Researcher: The site centres on an aspartate that shares a helix face with a leucine, an isoleucine and a lysine. It belongs to a putative zinc-binding protein from Pseudodesulfovibrio, and the binder is a nanobody.

Target: MAGDPKFAKLIFSCSGCADVGEIADQTARRLTRDGVGRMFCLASMAAGIEKKIKIAQDADKVLVMDGCPLDCASKTLAAADIPWTARLRMTDQGFDKGESPATPERIDLAADIARKAFES

Starting binder: QVQLQESGGGLVQPGGSLRLSCAASGDISSDSFMGWYRQAPGHQRELVAVKLSEDRDIYTESVKGRFTISRDNARKMVYLQMNSLKPEDTAVYYCNAIDPRRVVEGGGNGSYWGQGTQVTVSS

Computed backbone of the complex, before any changes:
Amino acid sequence: MAGDPKFAKLIFSCSGCADVGEIADQTARRLTRDGVGRMFCLASMAAGIEKKIKIAQDADKVLVMDGCPLDCASKTLAAADIPWTARLRMTDQGFDKGESPATPERIDLAADIARKAFES
Amino acid sequence: QVQLQESGGGLVQPGGSLRLSCAASGDISSDSFMGWYRQAPGHQRELVAVKLSEDRDIYTESVKGRFTISRDNARKMVYLQMNSLKPEDTAVYYCNAIDPRRVVEGGGNGSYWGQGTQVTVSS
């Protein structure tokens, strides 16, 4: 339960409905495939699934990535009392909402930014 | 505080070359990502080139093989060598730096922009 290495490094992203949100979502999936951390279900935090919330609260490191200033992922974690150790908003990283299709180049850049933020 | 100042823009004939320079001042990490974006009137700002960590660079397709980004961390400089310039390269070119390790009270912002330098490719 507490301290499970499988859940030591968790990654949350917003739902990805906007282009910058898609970048956040695809980045979370890329980081998971690369072994940087494990993408965890944001919806289970919002739905109040107690066992998953406790897993997230017990993680050693948490990265949260929002697409735009609405900060839906960050606000969802805050409402469930899940602290983060690193936080990114894609619109702070040179990606303008509505003008930033989730191309491979943008996802490559976002993944490198997120990896450095998460490892620091 | 990080400040970025571009230079090297100007008027050049098609087929010509320019080298843009961006001087960074302030507390900028060698782990930052520095790059160039451009914006023509009536168009969205687009990524041109970004110097990633290690030896990997990102270029937008229309400039591959013609533009080369380079970085001098000791001098806090990033450069864009633009060869074989075309009229469609006409734009204001902006230097950008992203420092994902910076955490600022009140929500953090690790992205910095210069004021831009005009590049005009015309006969």

Modeller: Every structure here is a computed model, and every binding outcome is predicted rather than measured. Each candidate is compared with the best design so far, the reference.

Researcher: Binder D57, in CDR2, has no stable target contact. True or false: with D57T, predicted binding falls below the reference.

Modeller: False; it is predicted to bind about as well. Threonine finds no partner either, and binder F33 loses contact with target L109. The starting design remains the reference.

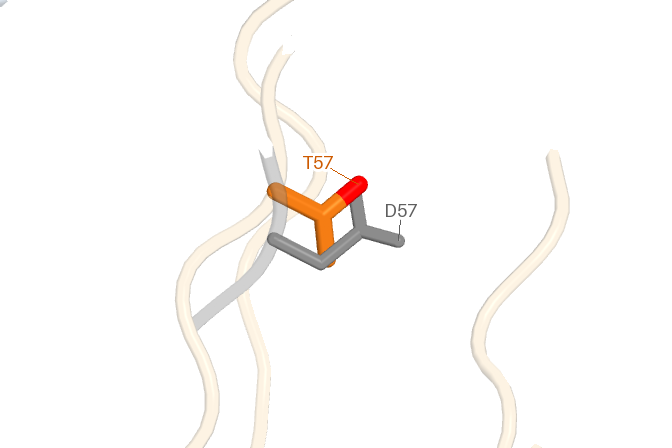
D57T, with no target residue near enough to draw; close-ups show old side chains gray, new ones orange and target residues blue. Each close-up shows one of several predicted models, with close polar atoms joined by dashes; the text follows the consensus of the predictions, so the two can differ.

Researcher: Binder I98, in CDR3, rests against target Q93 and I113. Does I98L undermine what the reference does well?

Modeller: Yes, predicted binding is weaker. No reliable pose emerges, so I can only infer that this spot prefers isoleucine's branching. We keep I98.

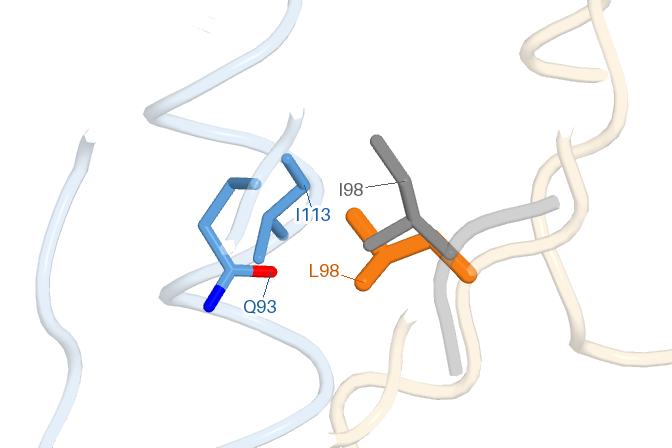
I98L beside target Q93 and I113.

Researcher: Binder R56, in CDR2, forms salt bridges with target D108 and D112. Does R56H improve recognition?

Modeller: No, predicted recognition worsens, so R56 stays. The binder's placement is uncertain, but histidine, shorter and mostly neutral, probably serves those aspartates poorly.

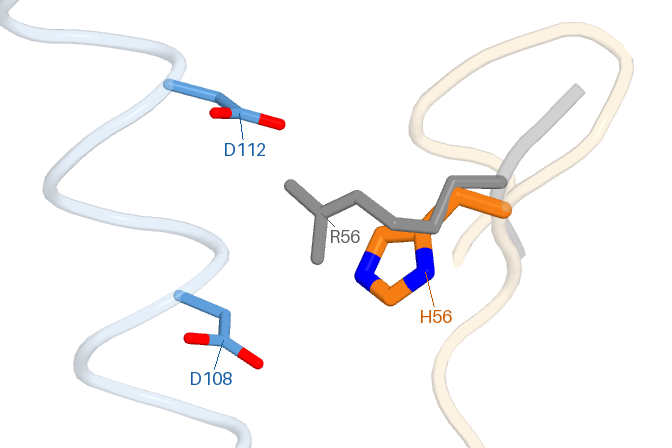
R56H with target D108 and D112.

Researcher: Binder F33, in CDR1, lies against target L109, D112, I113 and K116. Does the F33Y candidate lose affinity?

Modeller: No, it makes a large predicted gain and becomes the reference. Tyrosine keeps that packing and adds hydrogen bonds to target K116 and to D112's side chain and backbone. Its hydroxyl likely satisfies the polar rim while the ring covers the hydrophobic patch. Binder R45 also gains a backbone hydrogen bond to target R106, while binder R101 leaves target S120.

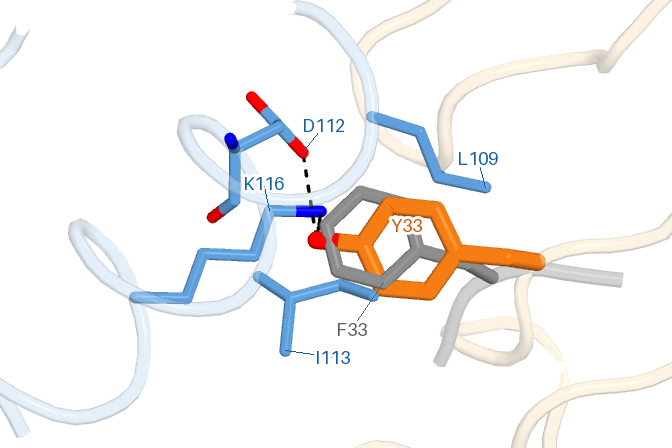
F33Y among target L109, D112, I113 and K116.

Researcher: If we make Y33K, replacing that ring and its hydrogen bonds to target D112 and K116, do we lose affinity?

Modeller: Yes, predicted affinity falls sharply, and Y33 stays. There is no dependable pose to inspect. Lysine could in principle pair with target D112, but it lacks the ring's broad surface and may repel target K116.

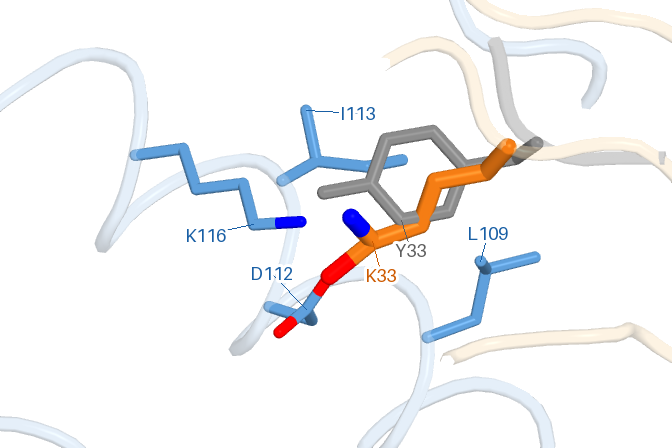
Y33K with target L109, D112, I113 and K116.

Researcher: Binder G108, in CDR3, hydrogen-bonds through its backbone to target D92. True or false: with G108H, the binder no longer matches the reference.

Modeller: False; modelled binding is similar, and the reference stands. Histidine only grazes target D92, suggesting that bond is dispensable.

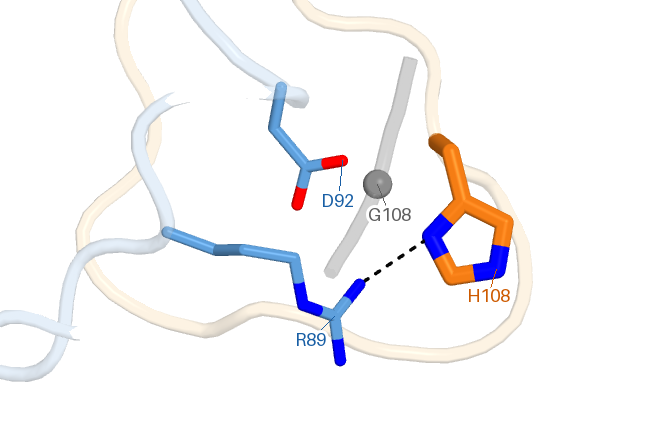
G108H near target R89 and D92.

Researcher: Neighbouring binder G107 also makes a backbone hydrogen bond to target D92. Does G107S undermine the reference's binding?

Modeller: No, it keeps pace in the prediction, though it is not adopted. Serine has no lasting target contact, so this stretch of loop may contribute little.

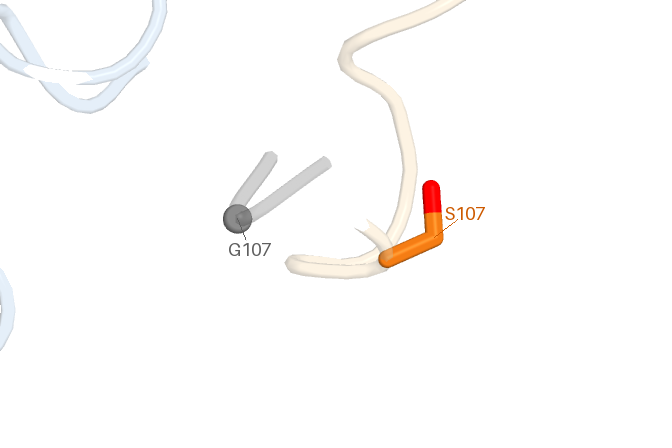
G107S, with the old binder laid onto the new pose and no target residue near enough to draw.

Researcher: Does G107E, replacing the same glycine that bonds to target D92, improve recognition?

Modeller: No; predicted recognition is essentially unaffected, and G107 stays. Like serine, glutamate settles on no target residue, which probably explains why its charge is tolerated.

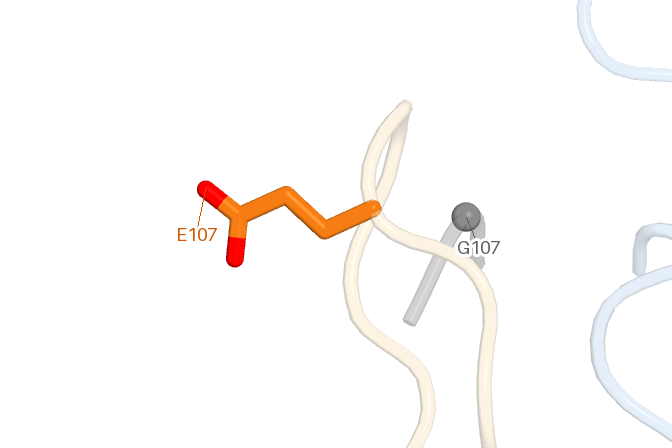
G107E, with the old binder overlaid on the new pose and no target residue within drawing range.

Researcher: Binder Y33 covers target L109 and I113 and bonds to D112 and K116. Does the Y33D candidate lose affinity?

Modeller: Yes, the predicted loss is large, so we keep tyrosine. Aspartate touches target L109 and forms a salt bridge with K116, but abandons I113 and puts negative charge beside D112. Binder R56 loses its bridge to target D112, and binder Q44 and R45 lose hydrogen bonds to target G98 and R106. New bridges from binder R45, R56 and K64 to target D96, D108 and E105, respectively, apparently cannot compensate. With either charge faring badly, the missing ring is the likely common cause.

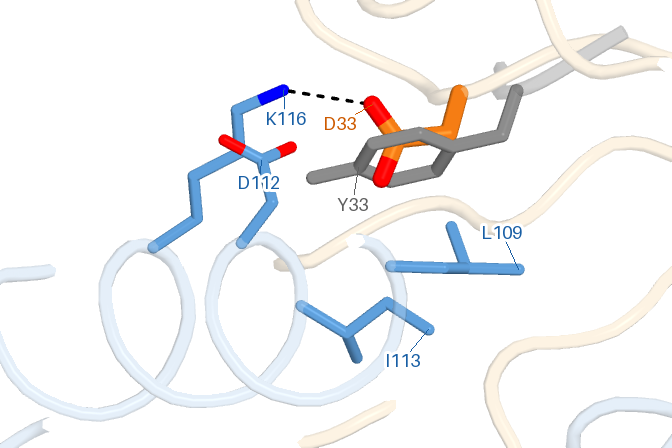
Y33D among target L109, D112, I113 and K116.

Researcher: Binder E54, in CDR2, has no consistent target partner. If we make E54D, do we lose affinity?

Modeller: No, predicted affinity is kept, and so is the reference. Aspartate preserves the charge and also lacks a partner, which may be why. Binder S111 gains a hydrogen bond to target G94's backbone, while binder Y33 loses packing against target K116.

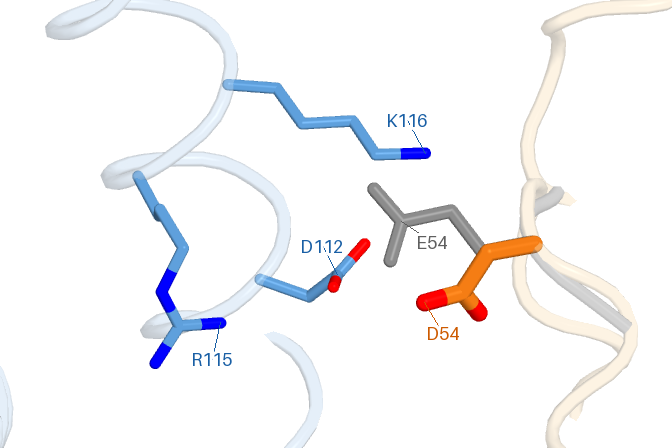
E54D near target D112, R115 and K116.

Researcher: Binder G110, in CDR3, just brushes target D92. True or false: G110R binds less well than the reference.

Modeller: False; it is expected to bind about equally, and we keep glycine. Arginine only skims target L88, D92 and Q93, perhaps too loosely for its charge to help. Binder L47 gains contact with target R106.

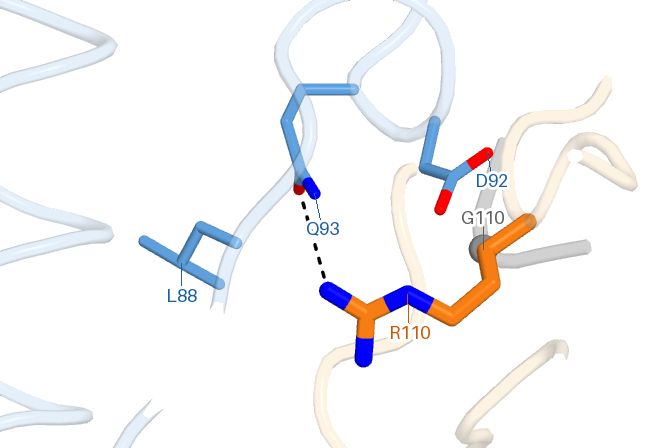
G110R beside target L88, D92 and Q93.

Researcher: Binder I58, in CDR2, sits against target E105, D108 and L109. Does I58N undermine what the reference achieves?

Modeller: No, it holds level in the prediction, leaving the reference unchanged. Asparagine touches and hydrogen-bonds to target D108, plausibly trading hydrophobic contact for polar. Binder L52 picks up target L109, while binder Y33 stops packing against target K116.

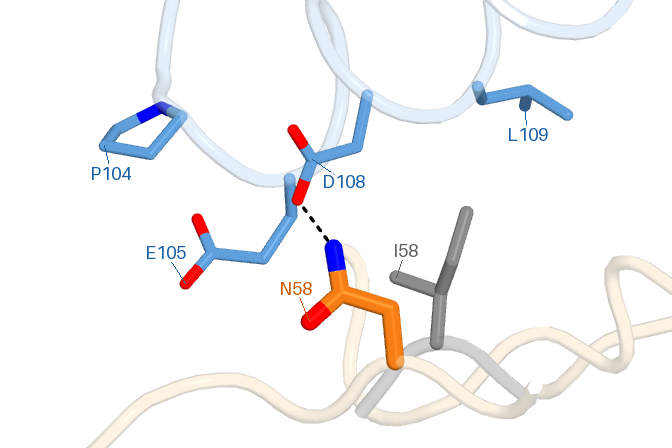
I58N with target P104, E105, D108 and L109.

Researcher: Binder L52, also in CDR2, leans on target D112. Does L52V confer better recognition?

Modeller: No; computed recognition is about the same, so L52 stays. Valine still reaches target D112, suggesting a smaller side chain suffices. Binder T60 gains a hydrogen bond to target E105.

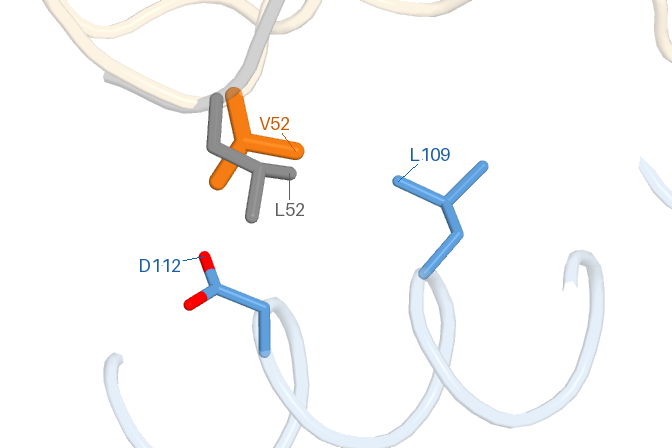
L52V beside target L109 and D112.

Researcher: Binder V103, in CDR3, nestles against target L88 and I113. Does the V103L candidate lose affinity?

Modeller: No, it gains predicted affinity and becomes the reference. Leucine keeps target I113 and exchanges L88 for D92 and Q93, so its longer reach may fit better. Binder L47 meets target R106 and binder T60 bonds to target E105, while binder Y33 loses packing against target K116.

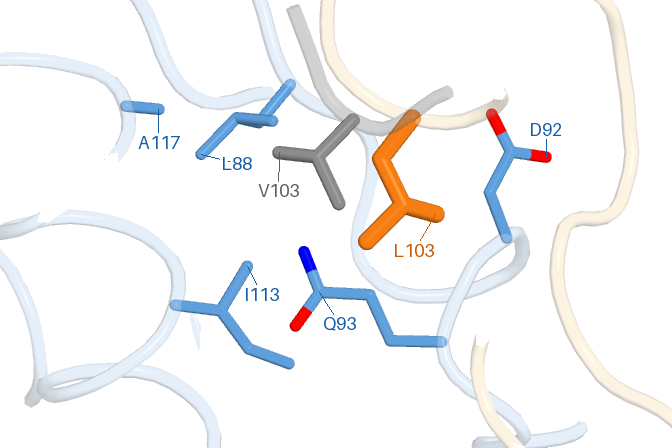
V103L among target L88, D92, Q93, I113 and A117.

Researcher: Binder L103 now contacts target D92, Q93 and I113. If we make L103I, do we lose affinity?

Modeller: Yes, predicted affinity falls, so L103 stays. Isoleucine keeps target Q93 and I113 but touches L88 instead of D92. Binder T60 loses its bond to target E105, and binder Y33 regains packing against target K116. Valine and isoleucine both branch next to the backbone, so shape probably matters more than size.

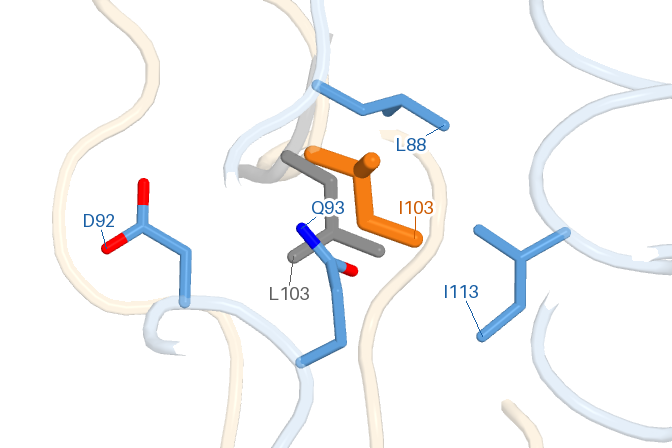
L103I with target L88, D92, Q93 and I113.

Researcher: Binder S111, in CDR3, lightly contacts target D92, Q93 and G94. True or false: S111A falls short of the reference.

Modeller: False; predicted binding is comparable, and the reference stands. Alanine makes the same glancing contacts, suggesting the hydroxyl adds little.

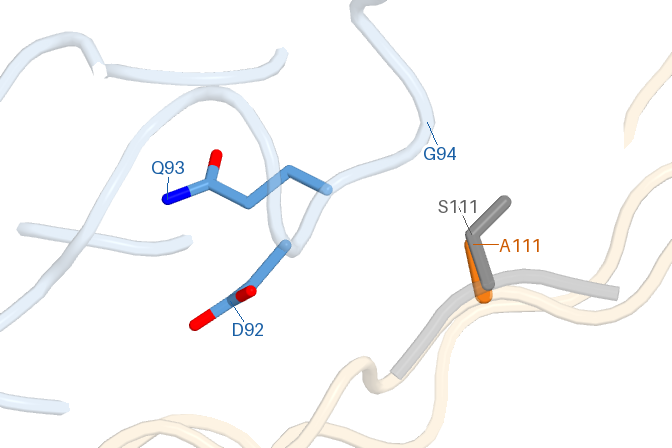
S111A near target D92, Q93 and G94.

Researcher: Which design is best overall?

Modeller: The one carrying the substitutions F33Y and V103L. It is predicted to bind far better than the start, with a confidently modelled interface.

Final binder: QVQLQESGGGLVQPGGSLRLSCAASGDISSDSYMGWYRQAPGHQRELVAVKLSEDRDIYTESVKGRFTISRDNARKMVYLQMNSLKPEDTAVYYCNAIDPRRLVEGGGNGSYWGQGTQVTVSS

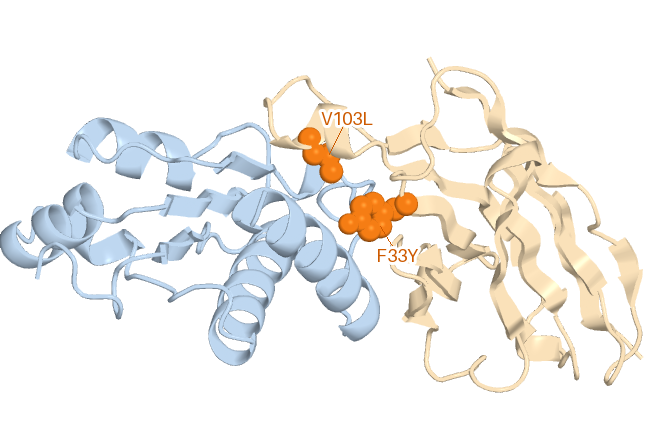
The final complex, with the target pale blue, the binder pale orange and the substituted side chains Y33 and L103 as orange spheres.

Researcher: What does this target want from a binder?

Modeller: The predictions favor covering target L109 and I113 while satisfying the charged residues around them. At binder position 33, that means tyrosine, its ring over the patch and its hydroxyl available to target D112. They favor binder R56's long, positive side chain beside that same aspartate. Around target Q93 and I113, they favor particular hydrophobic shapes: isoleucine at binder 98 and leucine at 103.

The substitutions tried at binder 52, 54, 57, 58, 107, 108, 110 and 111 make little predicted difference, even when a hydrogen bond appears or vanishes. In the binder, the predictions argue against lysine or aspartate at 33, histidine at 56, and treating leucine and isoleucine as interchangeable at 98 or 103.